# Mutational analysis of a minibinder against a Streptomyces histidine phosphatase family protein

The target was a histidine phosphatase family protein from Streptomyces.

Target sequence: MTHRVLLLAPALSASHREARFDDGSGLDPAGVRAAREAASGVPGAEQVWCSPSARCRETARVLGLDAVEVAAWGGLDVGRWRGETLADVGAREPEAVAAWLADPGAAPHGGESVRALCDRVERWLRECADLSGRTVAVVEPEVVRAVVVRVLGAPEGAFWRVDVAPLAGVEISGRGGRWNLRVG

Starting binder sequence: MSLSEEAKRLFMSALLYRQVYNGPYSDDYREIAKRFREVLDELKKEDPELYEKYDKIAKEYFFL

Folding the sequences together gives this model.
């Protein structure tokens, strides 16, 4: 039996437009319009999941999806950087930023490391191994990154080489605990 | 703040933006990139070695 998962990044949120680490704000008007336009392209699915954040829940709703929240797909906990602009953090804490980008095990912000995110995402993927059919999952961009890294067995630094635009889609397929990334 | 310290902070802000934001460029990003280019041009005169390092990364990661 094959399990196909379409991962969709959320639509543009207010915090994203402001170049902030996510602060729990929902979609902005342009994000809502883009999600509405994308809705007809979303395939039918036997399971529909989302990350718990407002931006992911709202994206799923605008896409016309009745999603179940999955805590394991929660966004990276960035500790004291939550809600801060990227510019302010980089200017205030350049050494911490450098450590964070260079070392997947680092959590200079006091939250969760990239490795910890990758571990919990991989654990969830193993727990889903017996499902079949199609899943559509609206998930944080960093969850998409973690999935790609762990499906490919890449070094964790590859996390930073996966660009995920709003509403970008990535498909993986699994059978017997093995996952493949599908490039269309 | 020295020119090299200013360049370092602006570079880290831009690099963090490039690595994390990954969507439509905002006004904040454009302003950071503009200021970084200005600082980079000044740095070329004062510290050509650091200039070469940052210019290479800017072209590779920021498409500048």
């Amino acid at each position: 039996m094959t399990h196909r998962v379409l991962l969709l990044a959320p639509a543009l949120s207010a915090s994203h437009r402001e170049a902030r680490f996510d602060d729990g704000s929902g979609l902005d008007p342009a994000g809502v319009r883009a999600a509405r336009e994308a809705a007809s392209g979303v395939p039918g699915a036997e399971q529909v999941w989302c990350s718990p954040s407002a931006r992911c829940r709202e994206t799923a709703r605008v896409l016309g999806l009745d999603a179940v929240e999955v805590a394991a797909w929660g966004g990276l906990d960035v500790g004291r950087w939550r809600g801060e602009t990227l510019a302010d953090v980089g200017a205030r804490e350049p050494e911490a930023v450098a450590a964070w980008l260079a070392d997947p095990g680092a959590a200079p912000h006091g939250g969760e490391s990239v490795r910890a995110l990758c571990d919990r995402v991989e654990r969830w993927l193993r727990e889903c191994a017996d499902l079949s059919g199609r899943t559509v999952a609206v998930v944080e961009p960093e969850v998409v990154r973690a999935v790609v890294v762990r499906v490919l067995g890449a070094p964790e630094g590859a996390f930073w080489r996966v660009d995920v635009a709003p509403l970008a889609g990535v498909e993986i397929s699994g059978r017997g605990g093995r996952w493949n990334l599908r490039v269309g | 703040m020295s020119l090299s310290e200013e360049a370092k902070r602006l570079f880290m802000s831009a690099l963090l933006y490039r690595q994390v934001y990954n969507g439509p460029y905002s006004d904040d990003y454009r302003e950071i990139a503009k200021r970084f280019r200005e600082v980079l041009d000044e740095l070329k005169k004062e510290d050509p070695e650091l200039y070469e390092k940052y210019d290479k990364i800017a072209k590779e990661y920021f498409f500048l």

All structures described here were modeled, and every effect on binding is a prediction drawn from them rather than a measurement.

## 1. N22E

N22E was predicted to destabilize the complex. In the starting design, the first reference, binder loop residue N22 lay against target D163 and V164 and hydrogen-bonded to the V164 backbone. The mutant could not be placed reliably, perhaps because its new carboxylate was repelled by D163.

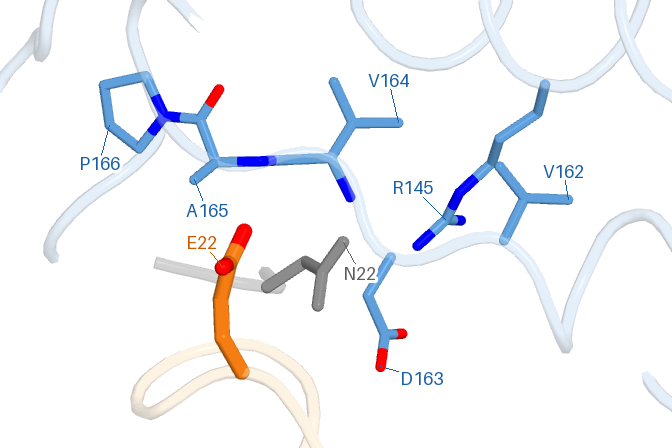
N22E near target D163 and V164, with the old side chain in gray, the new one in orange and target residues in blue. Here and below, any dashes link polar atoms that lie close in one sampled model; a bond that most other predictions lack is treated as absent in the text.

## 2. R9Q/S13I/Q19N

R9Q/S13I/Q19N tightened the binder's predicted hold and became the reference. All three lay in the binder's first helix. I13 exchanged serine's hydrogen bonds to the target backbone for packing against A87, G90 and A91, a patch plausibly suited to a nonpolar side chain. Q9 preserved the contacts with target A91, while N19 stayed against target L101 and W160 but lost a hydrogen bond to the latter's backbone. No mutation could be credited alone.

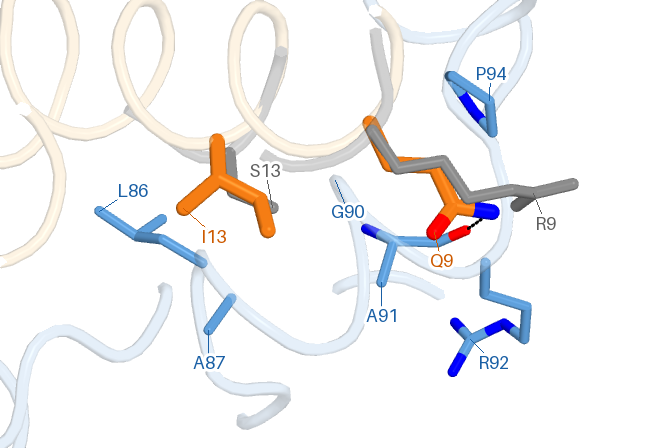
S13I and R9Q beside target A87, G90 and A91.

## 3. Q9R/I13T/L15I/S26E

The models suggested that Q9R/I13T/L15I/S26E loosened binding relative to the reference. The binder shifted, and R9 formed a salt bridge with target D88 in place of the hydrogen bond to A91. The smaller T13 reached only target A87, which may have outweighed that new pairing. I15 still met target L101, and E26 made no lasting contact.

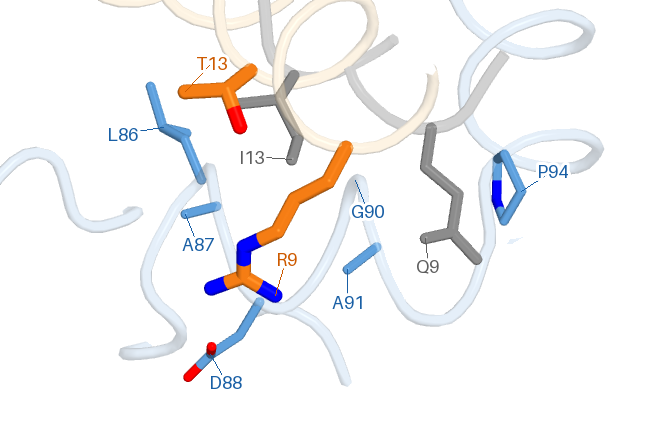
Q9R and I13T near target A87, D88 and A91.

## 4. I13Y/L16M/R18H/Y21N

For I13Y/L16M/R18H/Y21N, the predicted binding outlook was strongly negative. No dependable pose emerged. In the reference, binder L16 had nestled among target L86, V89, V97 and W100, R18 had paired with target D163, and Y21 had covered target H16, A19 and L86. With these and I13 all replaced, the cause could not be localized.

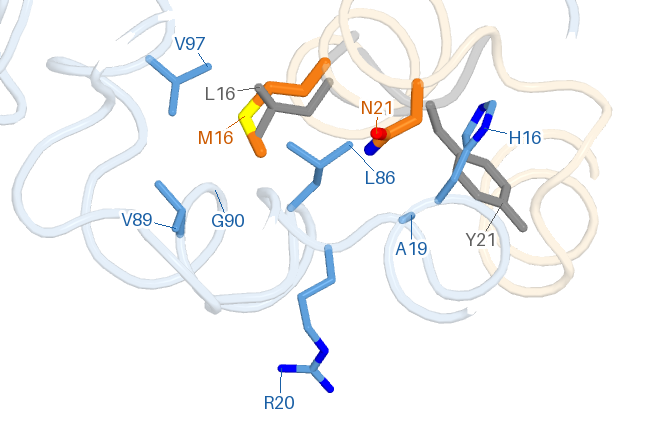
L16M and Y21N with target H16, A19, L86, V89 and V97.

## 5. L15T/R18A/Y21T

L15T/R18A/Y21T appeared to leave predicted affinity far lower. The pose was again uncertain. Alanine could not sustain the salt bridge to target D163, and the threonines offered less nonpolar surface to target L101 and the patch around H16, so several losses may have accumulated.

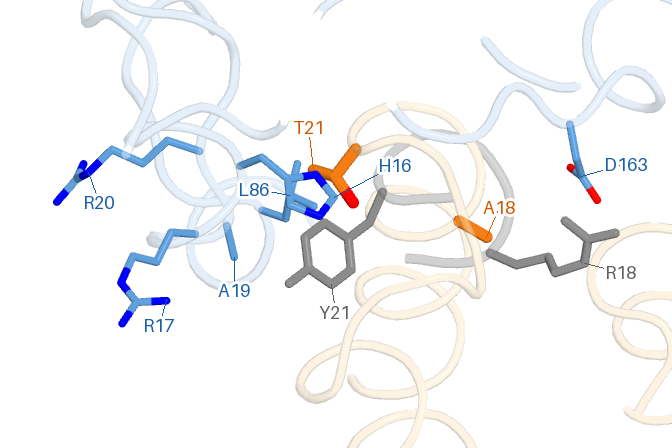
Y21T and R18A near target H16, L86 and D163.

## 6. K8S/L15V/Y21F

K8S/L15V/Y21F was predicted to reduce binding sharply. The mutations removed the lysine paired with target E95, shortened the side chain against target L101 and deleted the hydroxyl of binder Y21. Without a trustworthy pose their effects were inseparable, and the reference stood.

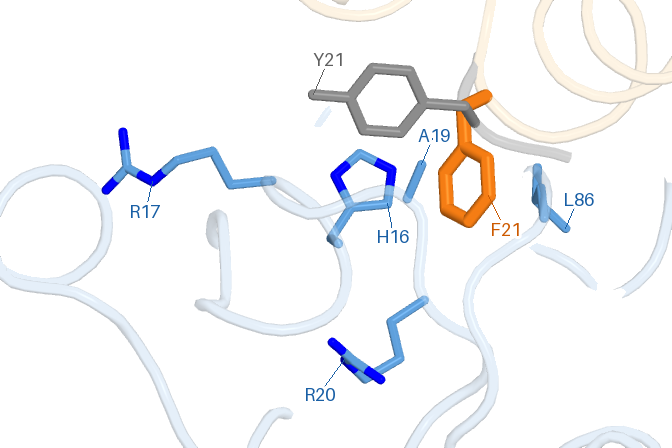
Y21F beside target H16, R17, A19 and L86.

## 7. N22P

The predicted outcome of N22P was a more stable complex, and this mutant became the reference. Proline rested on target D163 and gave up the hydrogen bond to V164. Nearby, binder Y21 gained packing and a hydrogen bond with target R20, and Y25 reached target H16, although some contacts with target A91 and E95 lapsed. Proline restricts the backbone and may have held the loop in a favorable shape.

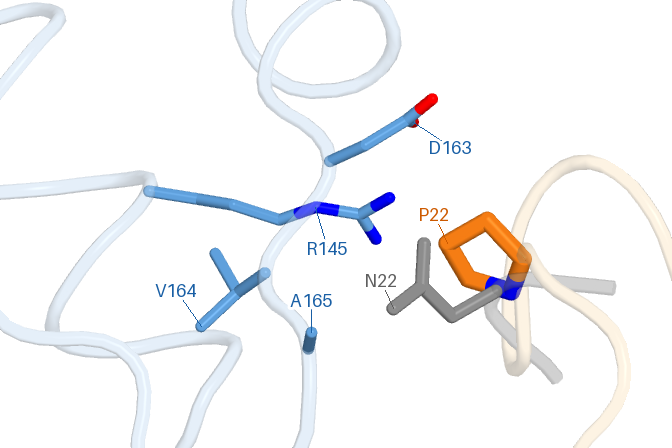
N22P beside target D163 and V164.

## 8. K8E/P24L

K8E/P24L left the modeled hold tighter and was carried forward. In the binder's loop, L24 packed against target H16 and A19, where proline had made no steady contact. E8 lay on target P94 but forfeited the salt bridge to E95, and binder Q9 recovered its hydrogen bond to target A91. The added loop packing was a plausible source of the gain, though neither mutation was tested alone.

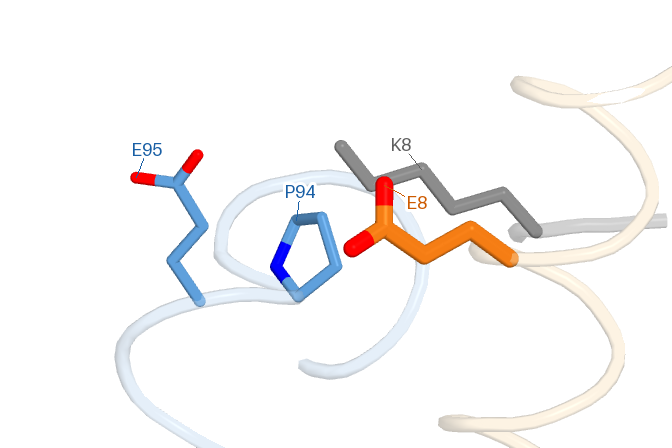
K8E beside target P94 and E95.

## 9. Y25H

The modeled complex suggested that Y25H made little difference to binding. Neither side chain consistently touched the target from this loop position, and the reference was retained.

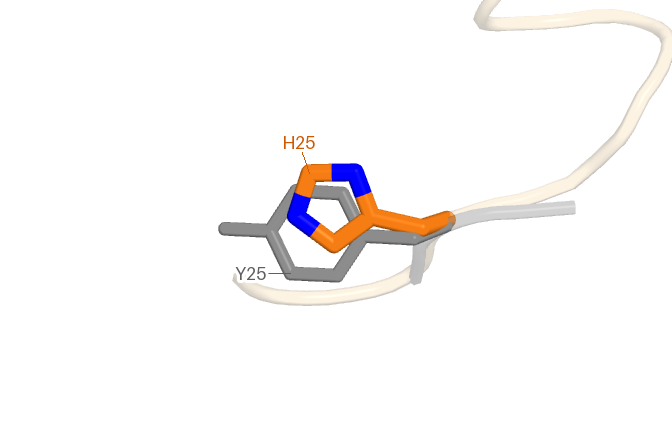
Y25H, with no target residue close enough to be drawn.

## 10. L16M/V20L/P22H

The computed binding outlook for L16M/V20L/P22H was much poorer than for the reference. M16 lost leucine's contact with target W100, while L20 extended to target W160. H22 left target D163 for H16, A19 and L86, and binder Y21 lost target R20. The new contacts thus seemed to come at the cost of a disturbed core and loop.

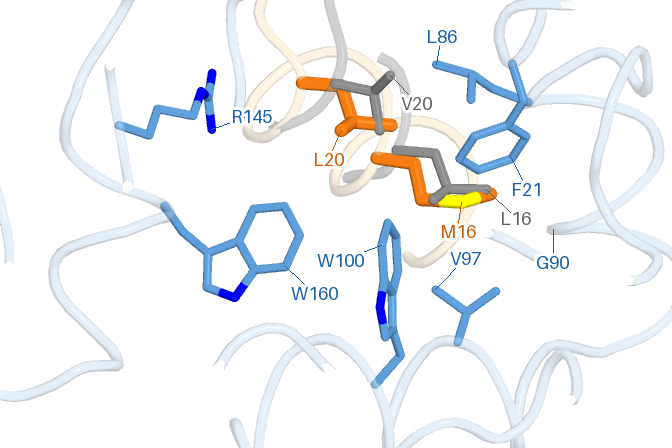
L16M and V20L among target F21, L86, V97, W100 and W160.

## 11. E8R/L15F/L16I/Y17K

E8R/L15F/L16I/Y17K seemed to lower predicted affinity greatly. No reliable pose was obtained. The mutant reshaped both leucines facing the target's hydrophobic surface and put a charge where binder Y17 had covered target A19 and L86. Any of these could have cancelled a benefit from placing R8 near target E95.

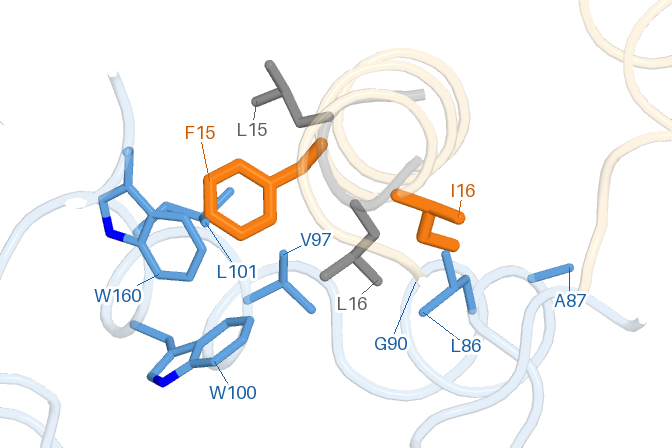
L16I and L15F, laid onto the earlier design's pose, near target L86, V97, W100 and L101.

## 12. S4A/Y21M/Y25H/S26E

S4A/Y21M/Y25H/S26E was predicted to enhance binding and replaced the reference. M21 preserved tyrosine's packing against target H16, A19, R20 and L86, without the hydrogen bond to R20. H25 now hydrogen-bonded to the backbone of target H16 and lay against R17 and A19, while binder L24 left target A19 and met P166. A4 and E26 stayed clear of the target. Since Y25H alone had been neutral, the flexible methionine may have allowed the loop to settle differently.

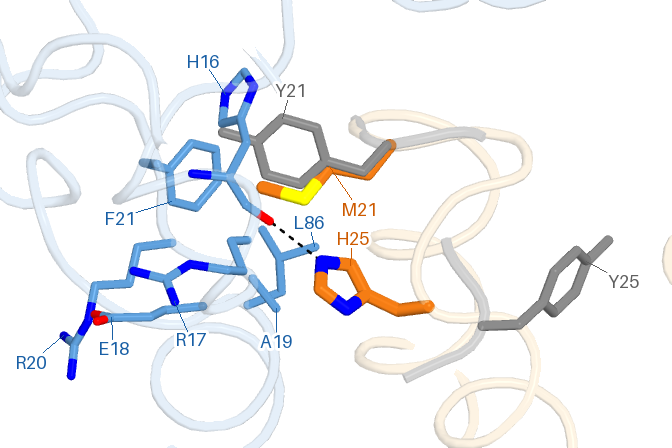
Y21M and Y25H with target H16, R17, A19, R20 and L86.

## 13. I13W/L16F/Y17F/L24E

I13W/L16F/Y17F/L24E greatly destabilized the complex in the prediction. F16 additionally reached target F21 and G90, but W13 lost target A87, F17 traded target A19 for A87, and E24 exchanged target P166 for H16. Binder E8 and Q9 also came away from target P94 and A91, suggesting that the bulkier rings kept the helix from lying flat.

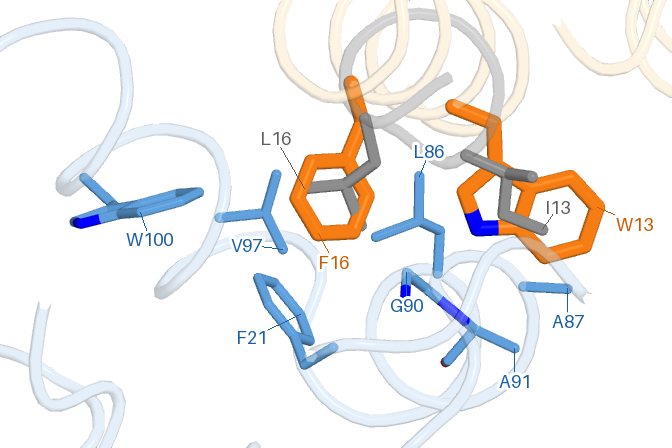
L16F and I13W among target F21, L86, G90, A91 and W100.

## 14. Y17W

Y17W left the predicted hold much looser than in the reference. Tryptophan packed against target A19 and L86 just as tyrosine had, so the contacts did not explain the loss.

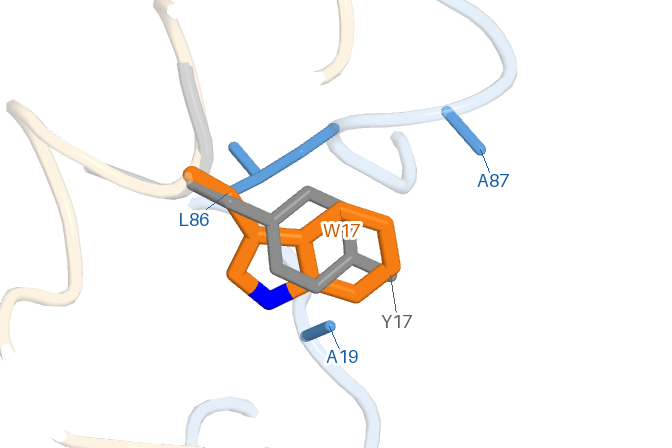
Y17W beside target A19, L86 and A87.

## 15. E60R

According to the models, E60R left binding essentially unchanged. This position in the binder's third helix made no stable target contact with either charge. Binder L24 gained a contact with target L12, but the mutant was not adopted.

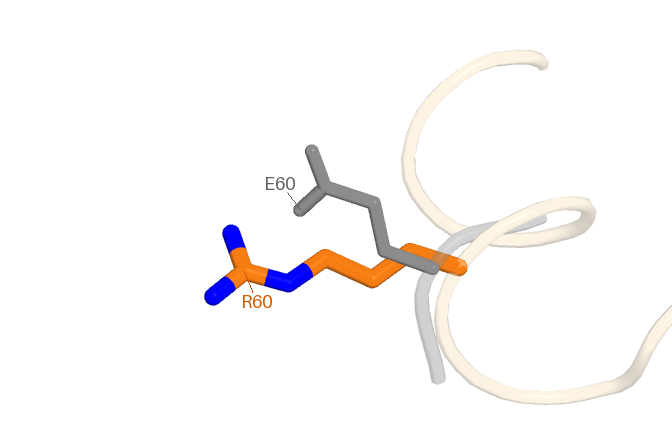
E60R, with no target residue near enough to be shown.

## 16. I13L

The binding outlook for I13L was predicted to be negative. Leucine met target L86 and A87 but abandoned G90 and A91, and binder L16 lost target V89. Because the two side chains are isomers, shape probably mattered, with isoleucine's branching better matched to this shallow patch.

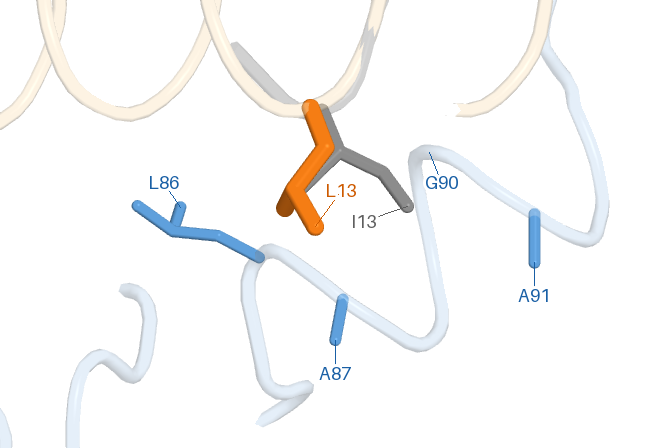
I13L beside target L86, A87, G90 and A91.

## 17. E8M/Q9D/I13L/L16F

E8M/Q9D/I13L/L16F appeared to leave computed affinity far below that of the reference. F16 contacted more of the target, including F21 and W81, yet M8 disengaged, D9 and L13 only grazed the surface, and binder M12 lost target P94. As in the earlier F16 mutant, the ring may have pried the start of the helix away.

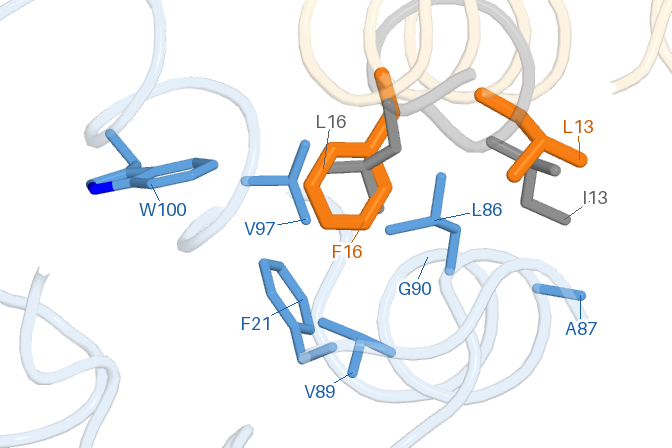
L16F and I13L among target F21, L86, A87, V97 and W100.

## 18. E60R/F62L/L64M

E60R/F62L/L64M was predicted to have little effect on binding. These positions near the binder's C-terminus had no persistent target contacts before or after mutation, and the reference was kept.

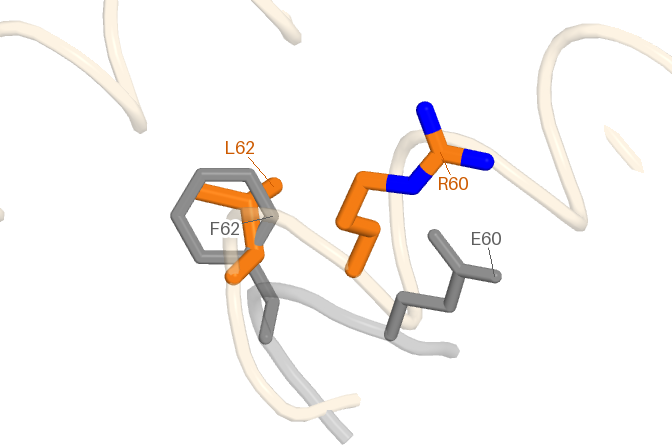
E60R and F62L, with no target residue within drawing range.

## Final design and interface preferences

The best design was mutant 12, which carried S4A/K8E/R9Q/S13I/Q19N/Y21M/N22P/P24L/Y25H/S26E. It had a confidently modeled interface and was predicted to bind far better than the starting design.

Final binder sequence: MSLAEEAEQLFMIALLYRNVMPGLHEDDYREIAKRFREVLDELKKEDPELYEKYDKIAKEYFFL

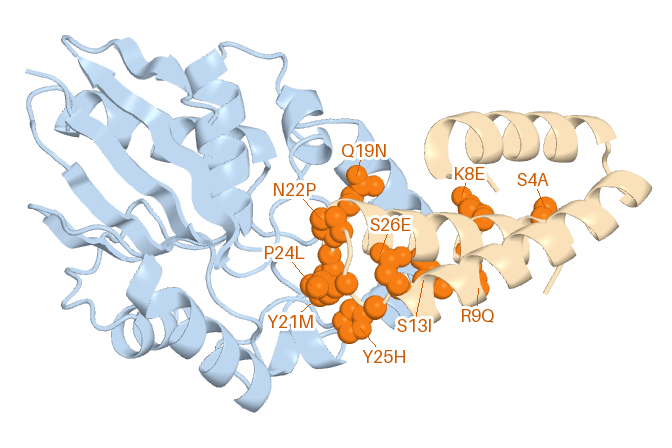
The final complex, with the target in pale blue, the binder in pale orange and side chains that differ from the start as orange spheres.

The predictions favored a helix presenting medium-sized nonpolar side chains to the target. Binder M12 covered target P94, V97 and A98, I13 covered A87, G90 and A91, L15 met L101, and L16 and V20 packed around L86 and W100. Binder Y17 lay over target A19 and L86. Polar support came from Q9 at the backbone of target A91, R18 paired with target D163, and the N19 backbone bonded to target R145. Every mutant altering L15, L16 or R18 fared worse, although none changed these residues singly.

In the binder's loop, the predictions favored proline at 22 against target D163, together with nonpolar M21 and L24 and a hydrogen-bonding H25 near target H16. They disfavored glutamate at 22, leucine at 13 and tryptophan at 17, and, less certainly, aromatic rings at 13 or 16. A salt bridge to target E95 appeared dispensable, and mutations near the binder's C-terminus offered no predicted gain.